The target is a DUF3224 domain-containing protein from Eubacteriales, possibly a single domain of it. Its site comprises largely hydrophobic strand surfaces and adjoining loops, approached here by an antibody Fv.

Target sequence: MDGTFHVTLGTPIGPQRGTITFVDNNGSLSGTIRAMGETNDFTGSSNGNTFRISGVLNAGFLRIRYTAQGTVSGNTLRGTATTSAGVFQMSGTKTG

Starting binder: VH: QVQLVQSGAEVKKPGSSVKVSCRASGGNFRTAIFSWVRQAPGQGLEWMGGIYVAEDQTHYAQKFQGRVTITADASTSTAYMELSSLRSEDTAVYYCARHRLIPGGFFIRLHLVFEYWGQGTLVTVSS VL: AIRMTQSPSSVSASVGDRVTITCRASQSVGTALAWYQQKPGKAPKLLIYSASSLASGVPSRFSGSGSGTDFTLTISSLQPEDFATYYCQQSYSTLLTFGPGTKVDIK

In silico complex, binder last:
Amino acid sequence: MDGTFHVTLGTPIGPQRGTITFVDNNGSLSGTIRAMGETNDFTGSSNGNTFRISGVLNAGFLRIRYTAQGTVSGNTLRGTATTSAGVFQMSGTKTG
Amino acid sequence: QVQLVQSGAEVKKPGSSVKVSCRASGGNFRTAIFSWVRQAPGQGLEWMGGIYVAEDQTHYAQKFQGRVTITADASTSTAYMELSSLRSEDTAVYYCARHRLIPGGFFIRLHLVFEYWGQGTLVTVSS
Amino acid sequence: AIRMTQSPSSVSASVGDRVTITCRASQSVGTALAWYQQKPGKAPKLLIYSASSLASGVPSRFSGSGSGTDFTLTISSLQPEDFATYYCQQSYSTLLTFGPGTKVDIK
């Protein structure tokens, strides 16, 4: 699952764009999300084409845990991100 | 539709404490994020701190650290702010507010805005 | 902490005037900027979030723009109910901070 994806997160105020870089070590995922000149590290797992990752978002004074899960099929990423504040659909395409 | 109703005005002596309540109706209290903001007479808005109810995660502005305690009681859908060791400069209107989380960049950052406000509670500290 | 400034501190204007209020952050806040209206004796009311998005029920004469450090609130045609104090607020950092306010008075 190694690679970098341009991803879009569907939100009520329109699409939000960023990149996800996966580093896959035999099903042990790590990597970074990059948007707006900032980065955020995550960890997770893969099983075949599926992934499940978790990390922490900054929300003003808060730190909020999220999980995201989905699939990578060819160059296409699809999935959902779940937080206590809502569930968001995401899609993306591989760049490298 | 979220509504926030605060407890009534209070007159306090220096050195005492005050606890202001904020009863929420509408929305999901267990996932709510509240802040307390005060406004001294003729002055601007000053953030005091906030709470994420789901995780009992609290944060306080440095100015109030050690004097303020923010709590929430899900069984009564009520948030509280207690300010101790009161001084005359603590005379202000104290607002509770509920935040809306706004995506501000894919997964990296969510933004907090003050979407719903209580009516305010005047606390007067005088000898 | 991210320091917020507003300009002007006050403005006298007539009904129908175009009013522009600026807000500057001491460092970039991206689009994590909101505007609030407060009338005397009342709680603040959210007008604009994410720098330019209009909150529900807010008249279209209000608009916001900017990103990074410089932001503007515009009232295209001032109405009698718009005489109030306006605050900007950033939520980029762990310390939420408000600007000092801009009072809009009847001329």

All structures and binding effects described here were inferred by computation, not observed. H: and L: mark the binder's heavy and light chains, each numbered sequentially; unprefixed residues are the target's. Each mutant was compared with the parent sequence, the best design up to that point.

## Mutant 1

H:Gly105, in CDR-H3, only grazed Gln16, Ala35 and Met36. With H:Gly105 to Ile in place, the binder was predicted to far outbind the parent sequence, and the replacement was kept. The isoleucine packed against Met36 and Glu38, while H:Phe107 reached Tyr66 and Ala68. Covering nonpolar surface that glycine left open probably explained the gain.

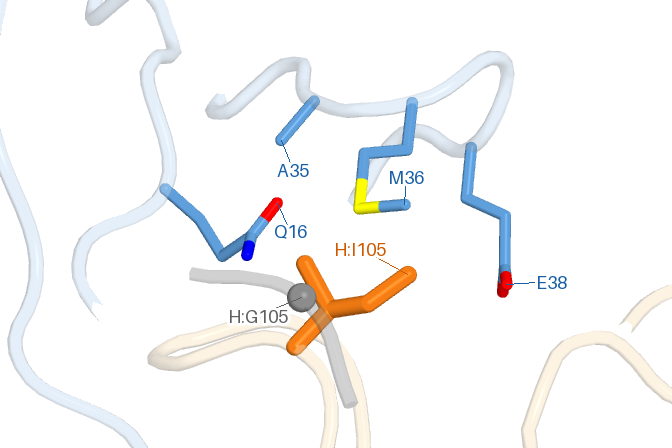
H:Gly105 to Ile near Gln16, Ala35, Met36 and Glu38, with the old residue gray, the new one orange and target residues blue. The close-ups each come from a single predicted structure, whose polar contacts are dashed; the discussion ignores those that don't recur across predictions.

## Mutant 2

H:Phe107 to Lys accompanied H:Leu110 to Gln, both in CDR-H3. The phenylalanine had lain against Ile33, Tyr66, Ala68, Ala81 and Met90; the leucine against Leu57 and Ala85, with a backbone hydrogen bond to Asn58. The modelled interaction was greatly weakened. The pose shifted, the lysine found no steady partner, and the glutamine met Met36 instead. Polar groups probably suited these hydrophobic surfaces poorly, though neither replacement was tested alone.

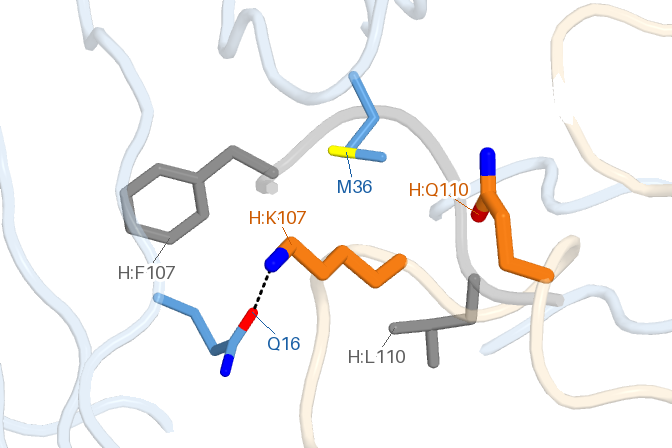
H:Phe107 to Lys and H:Leu110 to Gln, with Gln16 and Met36.

## Mutant 3

H:Leu101 to Phe changed a CDR-H3 residue resting on Ile64. Predicted binding fell sharply. The ring lay on Leu62 instead, H:Phe107 lost Ala68 and Met90, and H:Arg109 lost Asn58. The extra bulk seemed to unsettle the rest of the loop.

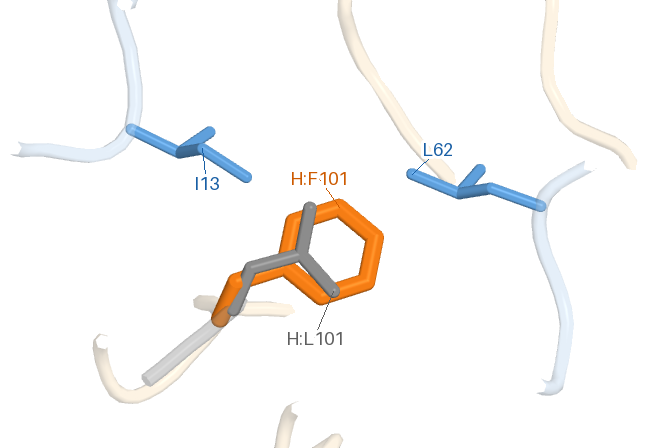
H:Leu101 to Phe, with Ile13 and Leu62.

## Mutant 4

H:Tyr52 to Trp altered a CDR-H2 contact with Leu62, and H:Phe107 to Tyr added a hydroxyl to the ring beside Ile33, Tyr66 and Met90. The models made this a major setback. In a different pose, the tryptophan touched Pro12, Leu62 and Ile64, while the tyrosine merely brushed Gly37. Either the larger indole or the cost of burying a hydroxyl could have been responsible.

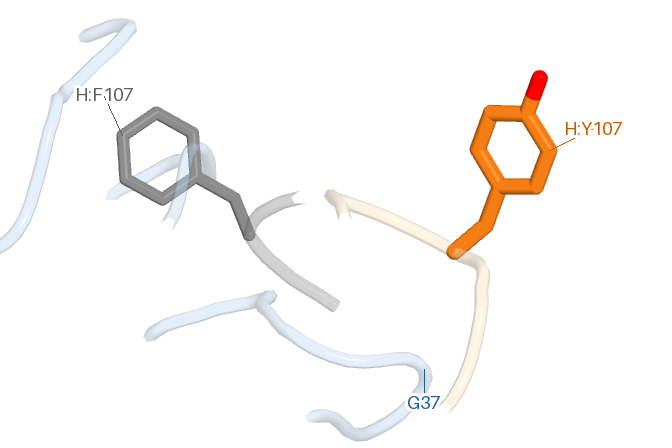
H:Phe107 to Tyr, with Gly37.

## Mutant 5

This mutant combined H:His59 to Trp, H:Arg109 to Lys and L:Tyr92 to Lys. The CDR-H2 histidine had packed on Phe61 and hydrogen-bonded to its backbone. The CDR-H3 arginine had formed a salt bridge with Glu38, which the CDR-L3 tyrosine also touched. The binder was predicted to hold the target far less tightly, and no reliable pose emerged. Offering positive charge to Glu38 was apparently not enough, but the cause could not be isolated.

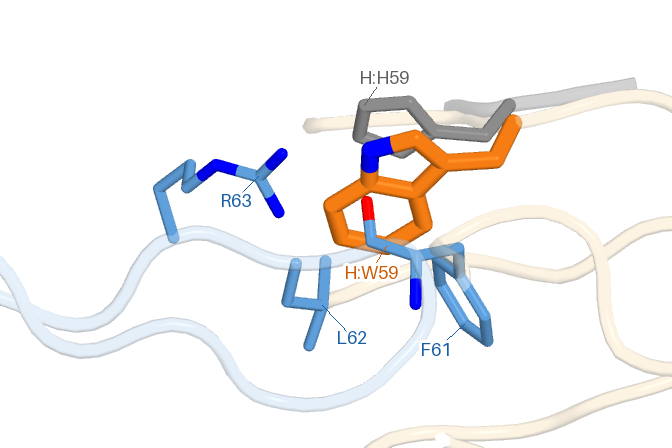
H:His59 to Trp, laid onto the parent's pose, with Phe61, Leu62 and Arg63.

## Mutant 6

In CDR-H2, H:Tyr52 to Pro changed the residue on Leu62, and H:Glu55 to Val changed one without a lasting contact. With both in place, the binder appeared in the models to underperform the parent sequence. It adopted another pose, with the proline on Phe61 and Leu62 and the valine just reaching Leu62 and Ala85. Proline's backbone restriction may have reshaped the loop.

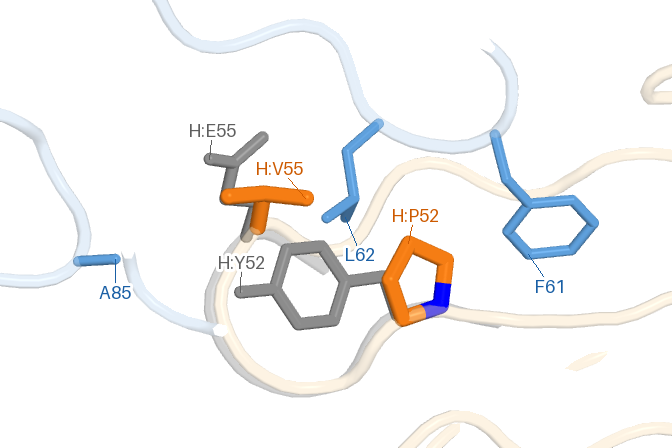
H:Tyr52 to Pro and H:Glu55 to Val, with Phe61, Leu62 and Ala85.

## Mutant 7

H:Tyr52 to Leu and H:Phe107 to Leu replaced the rings on Leu62 and on the patch around Tyr66 and Met90. The computed interaction was strengthened, and both were carried forward. H:Leu52 touched Leu62 and Ala85, and nearby residues gained contacts with Ser84 and Ala85. H:Leu107 touched fewer residues but retained Tyr66, Met90 and a backbone hydrogen bond to Asn40. Smaller hydrophobic side chains may have allowed closer seating, though their contributions could not be separated.

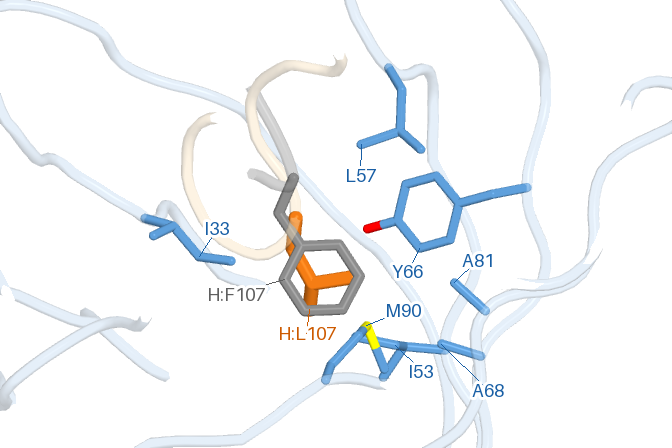
H:Phe107 to Leu, with Ile33, Leu57, Tyr66, Ala81 and Met90.

## Mutant 8

The replacements were H:Gly104 to Phe, H:Leu112 to Gly and L:Ser50 to Leu. In CDR-H3, the glycine had skimmed Gly10, Thr11 and Pro12, and the leucine had covered Ala59, Gly60 and Phe61; the CDR-L2 serine had touched Pro12. Predicted binding dropped steeply, with no dependable pose. Removing the leucine's packing was one plausible cause, and crowding near Pro12 another.

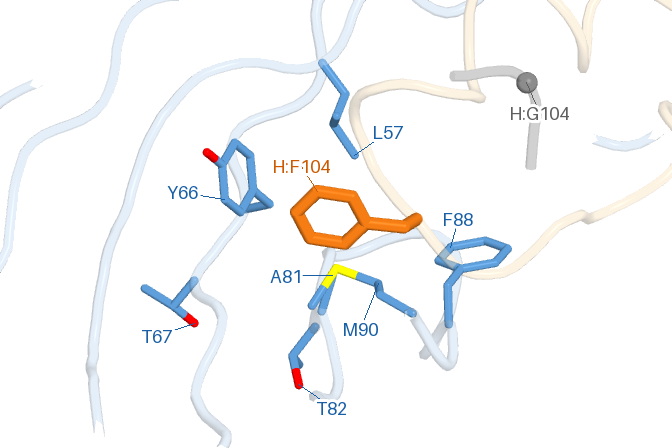
H:Gly104 to Phe, laid onto the parent's pose, with Leu57, Tyr66, Ala81, Phe88 and Met90.

## Mutant 9

L:Gly30 to Tyr enlarged a CDR-L1 position with no stable contact, while L:Thr94 to Ser trimmed a CDR-L3 residue packed on Phe61. The pair was predicted to be a setback. The tyrosine reached Met36, but the serine only grazed Gly60 and Phe61, and H:Arg109 lost packing on Glu38. Losing threonine's methyl group may have outweighed the new contact.

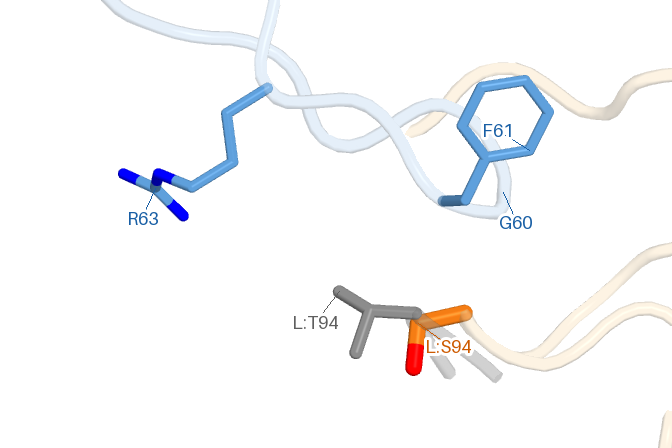
L:Thr94 to Ser, with Gly60, Phe61 and Arg63.

## Mutant 10

H:Gly104 to Ile and H:Ile105 to Gly moved the isoleucine one position back, alongside L:Gly30 to Tyr. Of the old residues, only H:Ile105 had packed on the target, at Met36. This mutant was expected to bind more tightly and became the parent sequence. In a shifted pose, H:Ile104 took over Met36 and the H:Gly105 backbone hydrogen-bonded to Gln16. L:Tyr30 packed on Met36 and hydrogen-bonded to its backbone. The combination probably helped by keeping Met36 covered while adding polar contacts.

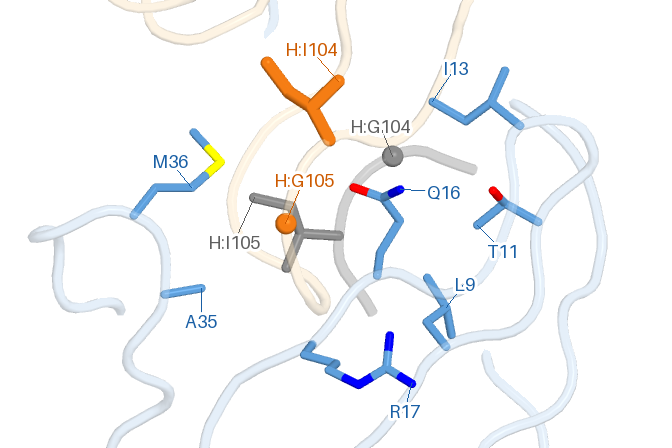
H:Ile105 to Gly and H:Gly104 to Ile, with Thr11, Gln16, Arg17 and Met36.

## Mutant 11

H:Gly50, in CDR-H2, had made only slight contact with Phe61. With H:Gly50 to Lys, the binder was predicted to fall far short of the parent sequence. The lysine scarcely met Leu62, H:Trp47 lost Phe61, and H:Ile33 and H:Gln57 lost Leu62. A long, charged side chain probably disrupted the hydrophobic cradle around this target loop.

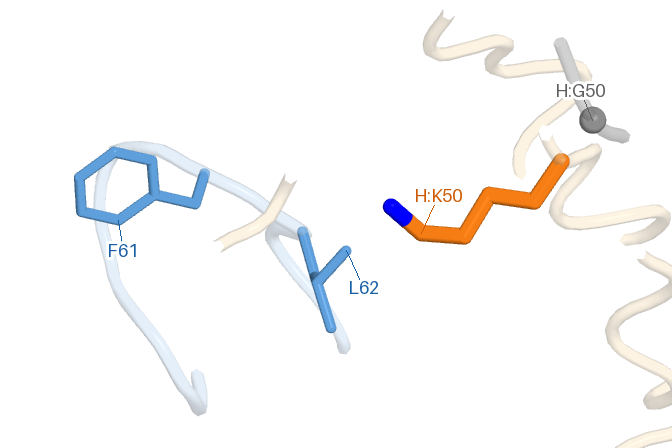
H:Gly50 to Lys, with Phe61 and Leu62.

## Mutant 12

H:Gly50 to Asp, H:Gly105 to Ser and L:Tyr30 to Trp changed residues beside Phe61, Gln16 and Met36, respectively. The modelled interaction was weakened. The aspartate touched Leu62, and the serine and tryptophan both touched Met36, but the hydrogen bonds to Gln16 and the Met36 backbone disappeared. Those losses, or another charge beside Phe61, could have accounted for the decline.

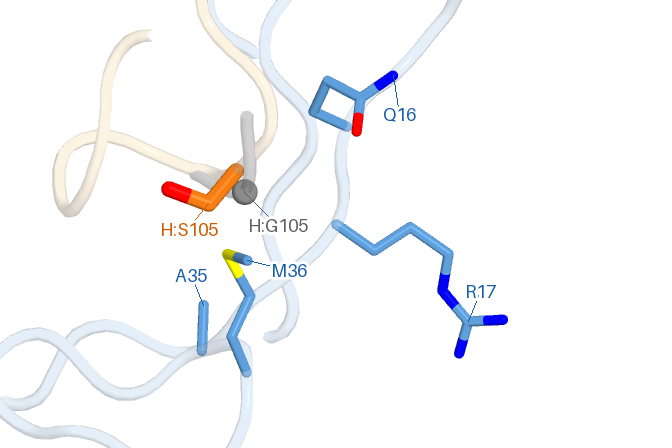
H:Gly105 to Ser, with Gln16, Arg17, Ala35 and Met36.

## Mutant 13

H:Leu112 to Tyr was paired with L:Leu96 to Glu, in CDR-L3. Both leucines had packed on Phe61, with H:Leu112 also covering Ala59 and Gly60. Computed binding went down markedly. The tyrosine retained Ala59 and Phe61, the glutamate made no persistent contact, and H:Leu101 lost Ile64 and Ser84. A carboxylate was probably a poor neighbour for Phe61, although the tyrosine's bulk may also have mattered.

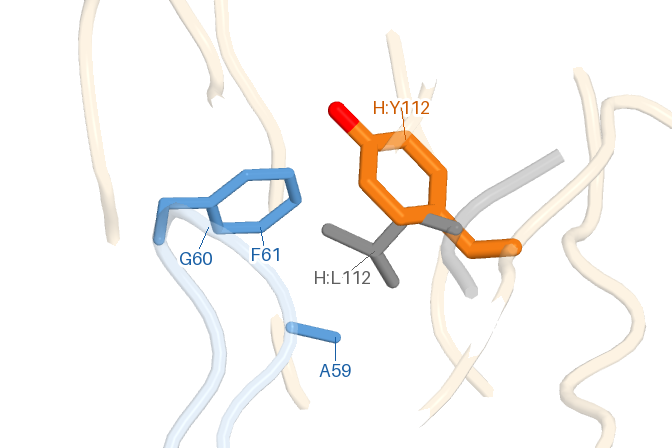
H:Leu112 to Tyr, with Ala59, Gly60 and Phe61.

## Mutant 14

H:Leu112 to Phe alone changed the side chain over Ala59, Gly60 and Phe61. By prediction, this was a setback. The ring kept those contacts and added Leu62, yet H:Leu101 again lost Ile64 and Ser84. A larger residue here seemed to gain local packing at the expense of fit elsewhere.

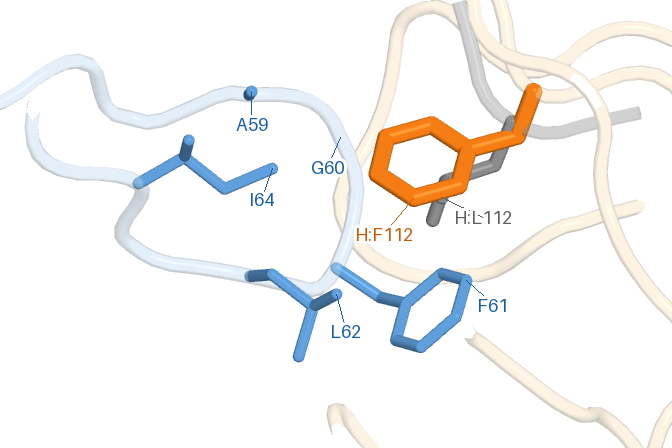
H:Leu112 to Phe, with Ala59, Gly60, Phe61, Leu62 and Ile64.

## Mutant 15

H:Gly105 to Val changed the residue whose backbone bonded to Gln16. The mutant was predicted to bind much less tightly. The valine packed on Ala35, but the Gln16 bond vanished, as did the backbone bond between H:Phe106 and Arg17. A branched side chain here had been favored in mutant 1; with H:Ile104 now covering Met36, it probably hindered the loop's backbone contacts.

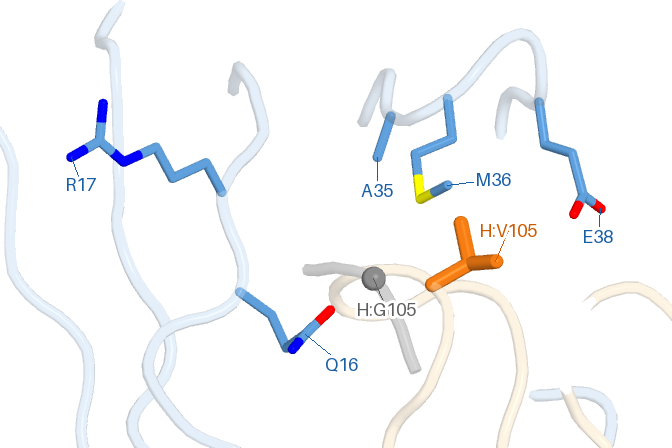
H:Gly105 to Val, with Gln16, Arg17, Ala35 and Met36.

## What the predictions favored

Mutant 10 was the best design overall, with a confidently modelled interface and far stronger predicted binding than the start. It differed from the start at H:Leu52, H:Ile104, H:Leu107 and L:Tyr30.

Final binder: VH: QVQLVQSGAEVKKPGSSVKVSCRASGGNFRTAIFSWVRQAPGQGLEWMGGILVAEDQTHYAQKFQGRVTITADASTSTAYMELSSLRSEDTAVYYCARHRLIPIGFLIRLHLVFEYWGQGTLVTVSS VL: AIRMTQSPSSVSASVGDRVTITCRASQSVYTALAWYQQKPGKAPKLLIYSASSLASGVPSRFSGSGSGTDFTLTISSLQPEDFATYYCQQSYSTLLTFGPGTKVDIK

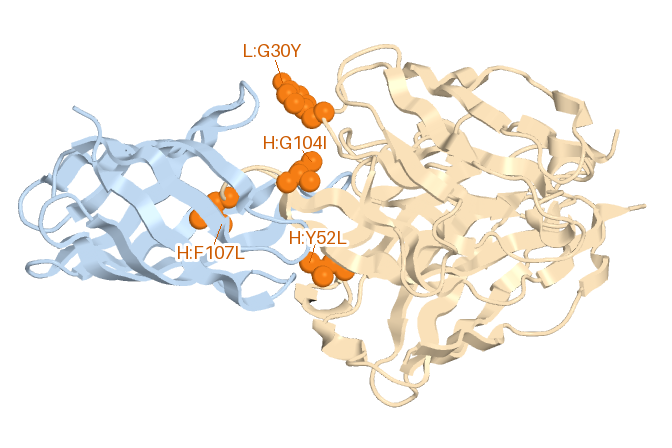
The final complex, with the target pale blue, the binder pale orange and side chains differing from the start as orange spheres.

CDR-H3 carried most of the interface, and the predictions favored hydrophobic side chains of the right size along it. Leucine suited H:101 against Ile64, H:107 against Ile33 and Tyr66, H:110 against Leu57, and H:112 over Ala59 to Phe61. H:Phe106, on Val7, Leu9 and Met90, and H:Ile108, on Ala35 and its neighbours, contributed broad packing but were never varied. Met36 was best served by H:Ile104 and L:Tyr30, with glycine at H:105 leaving the backbone free to meet Gln16. H:Arg109 and L:Tyr92 supplied polar partners for Glu38.

Phe61 and Leu62 favored a close, uncharged cradle that included H:Trp47, H:Leu52, H:His59, L:Thr94 and L:Leu96, with H:Gly50 left small. The predictions argued against aromatic rings at H:101 or H:112, charge at H:50, and valine at H:105 beside H:Ile104. Less directly, because they came with other replacements, polar residues at H:107, H:110 and L:96 also appeared best avoided.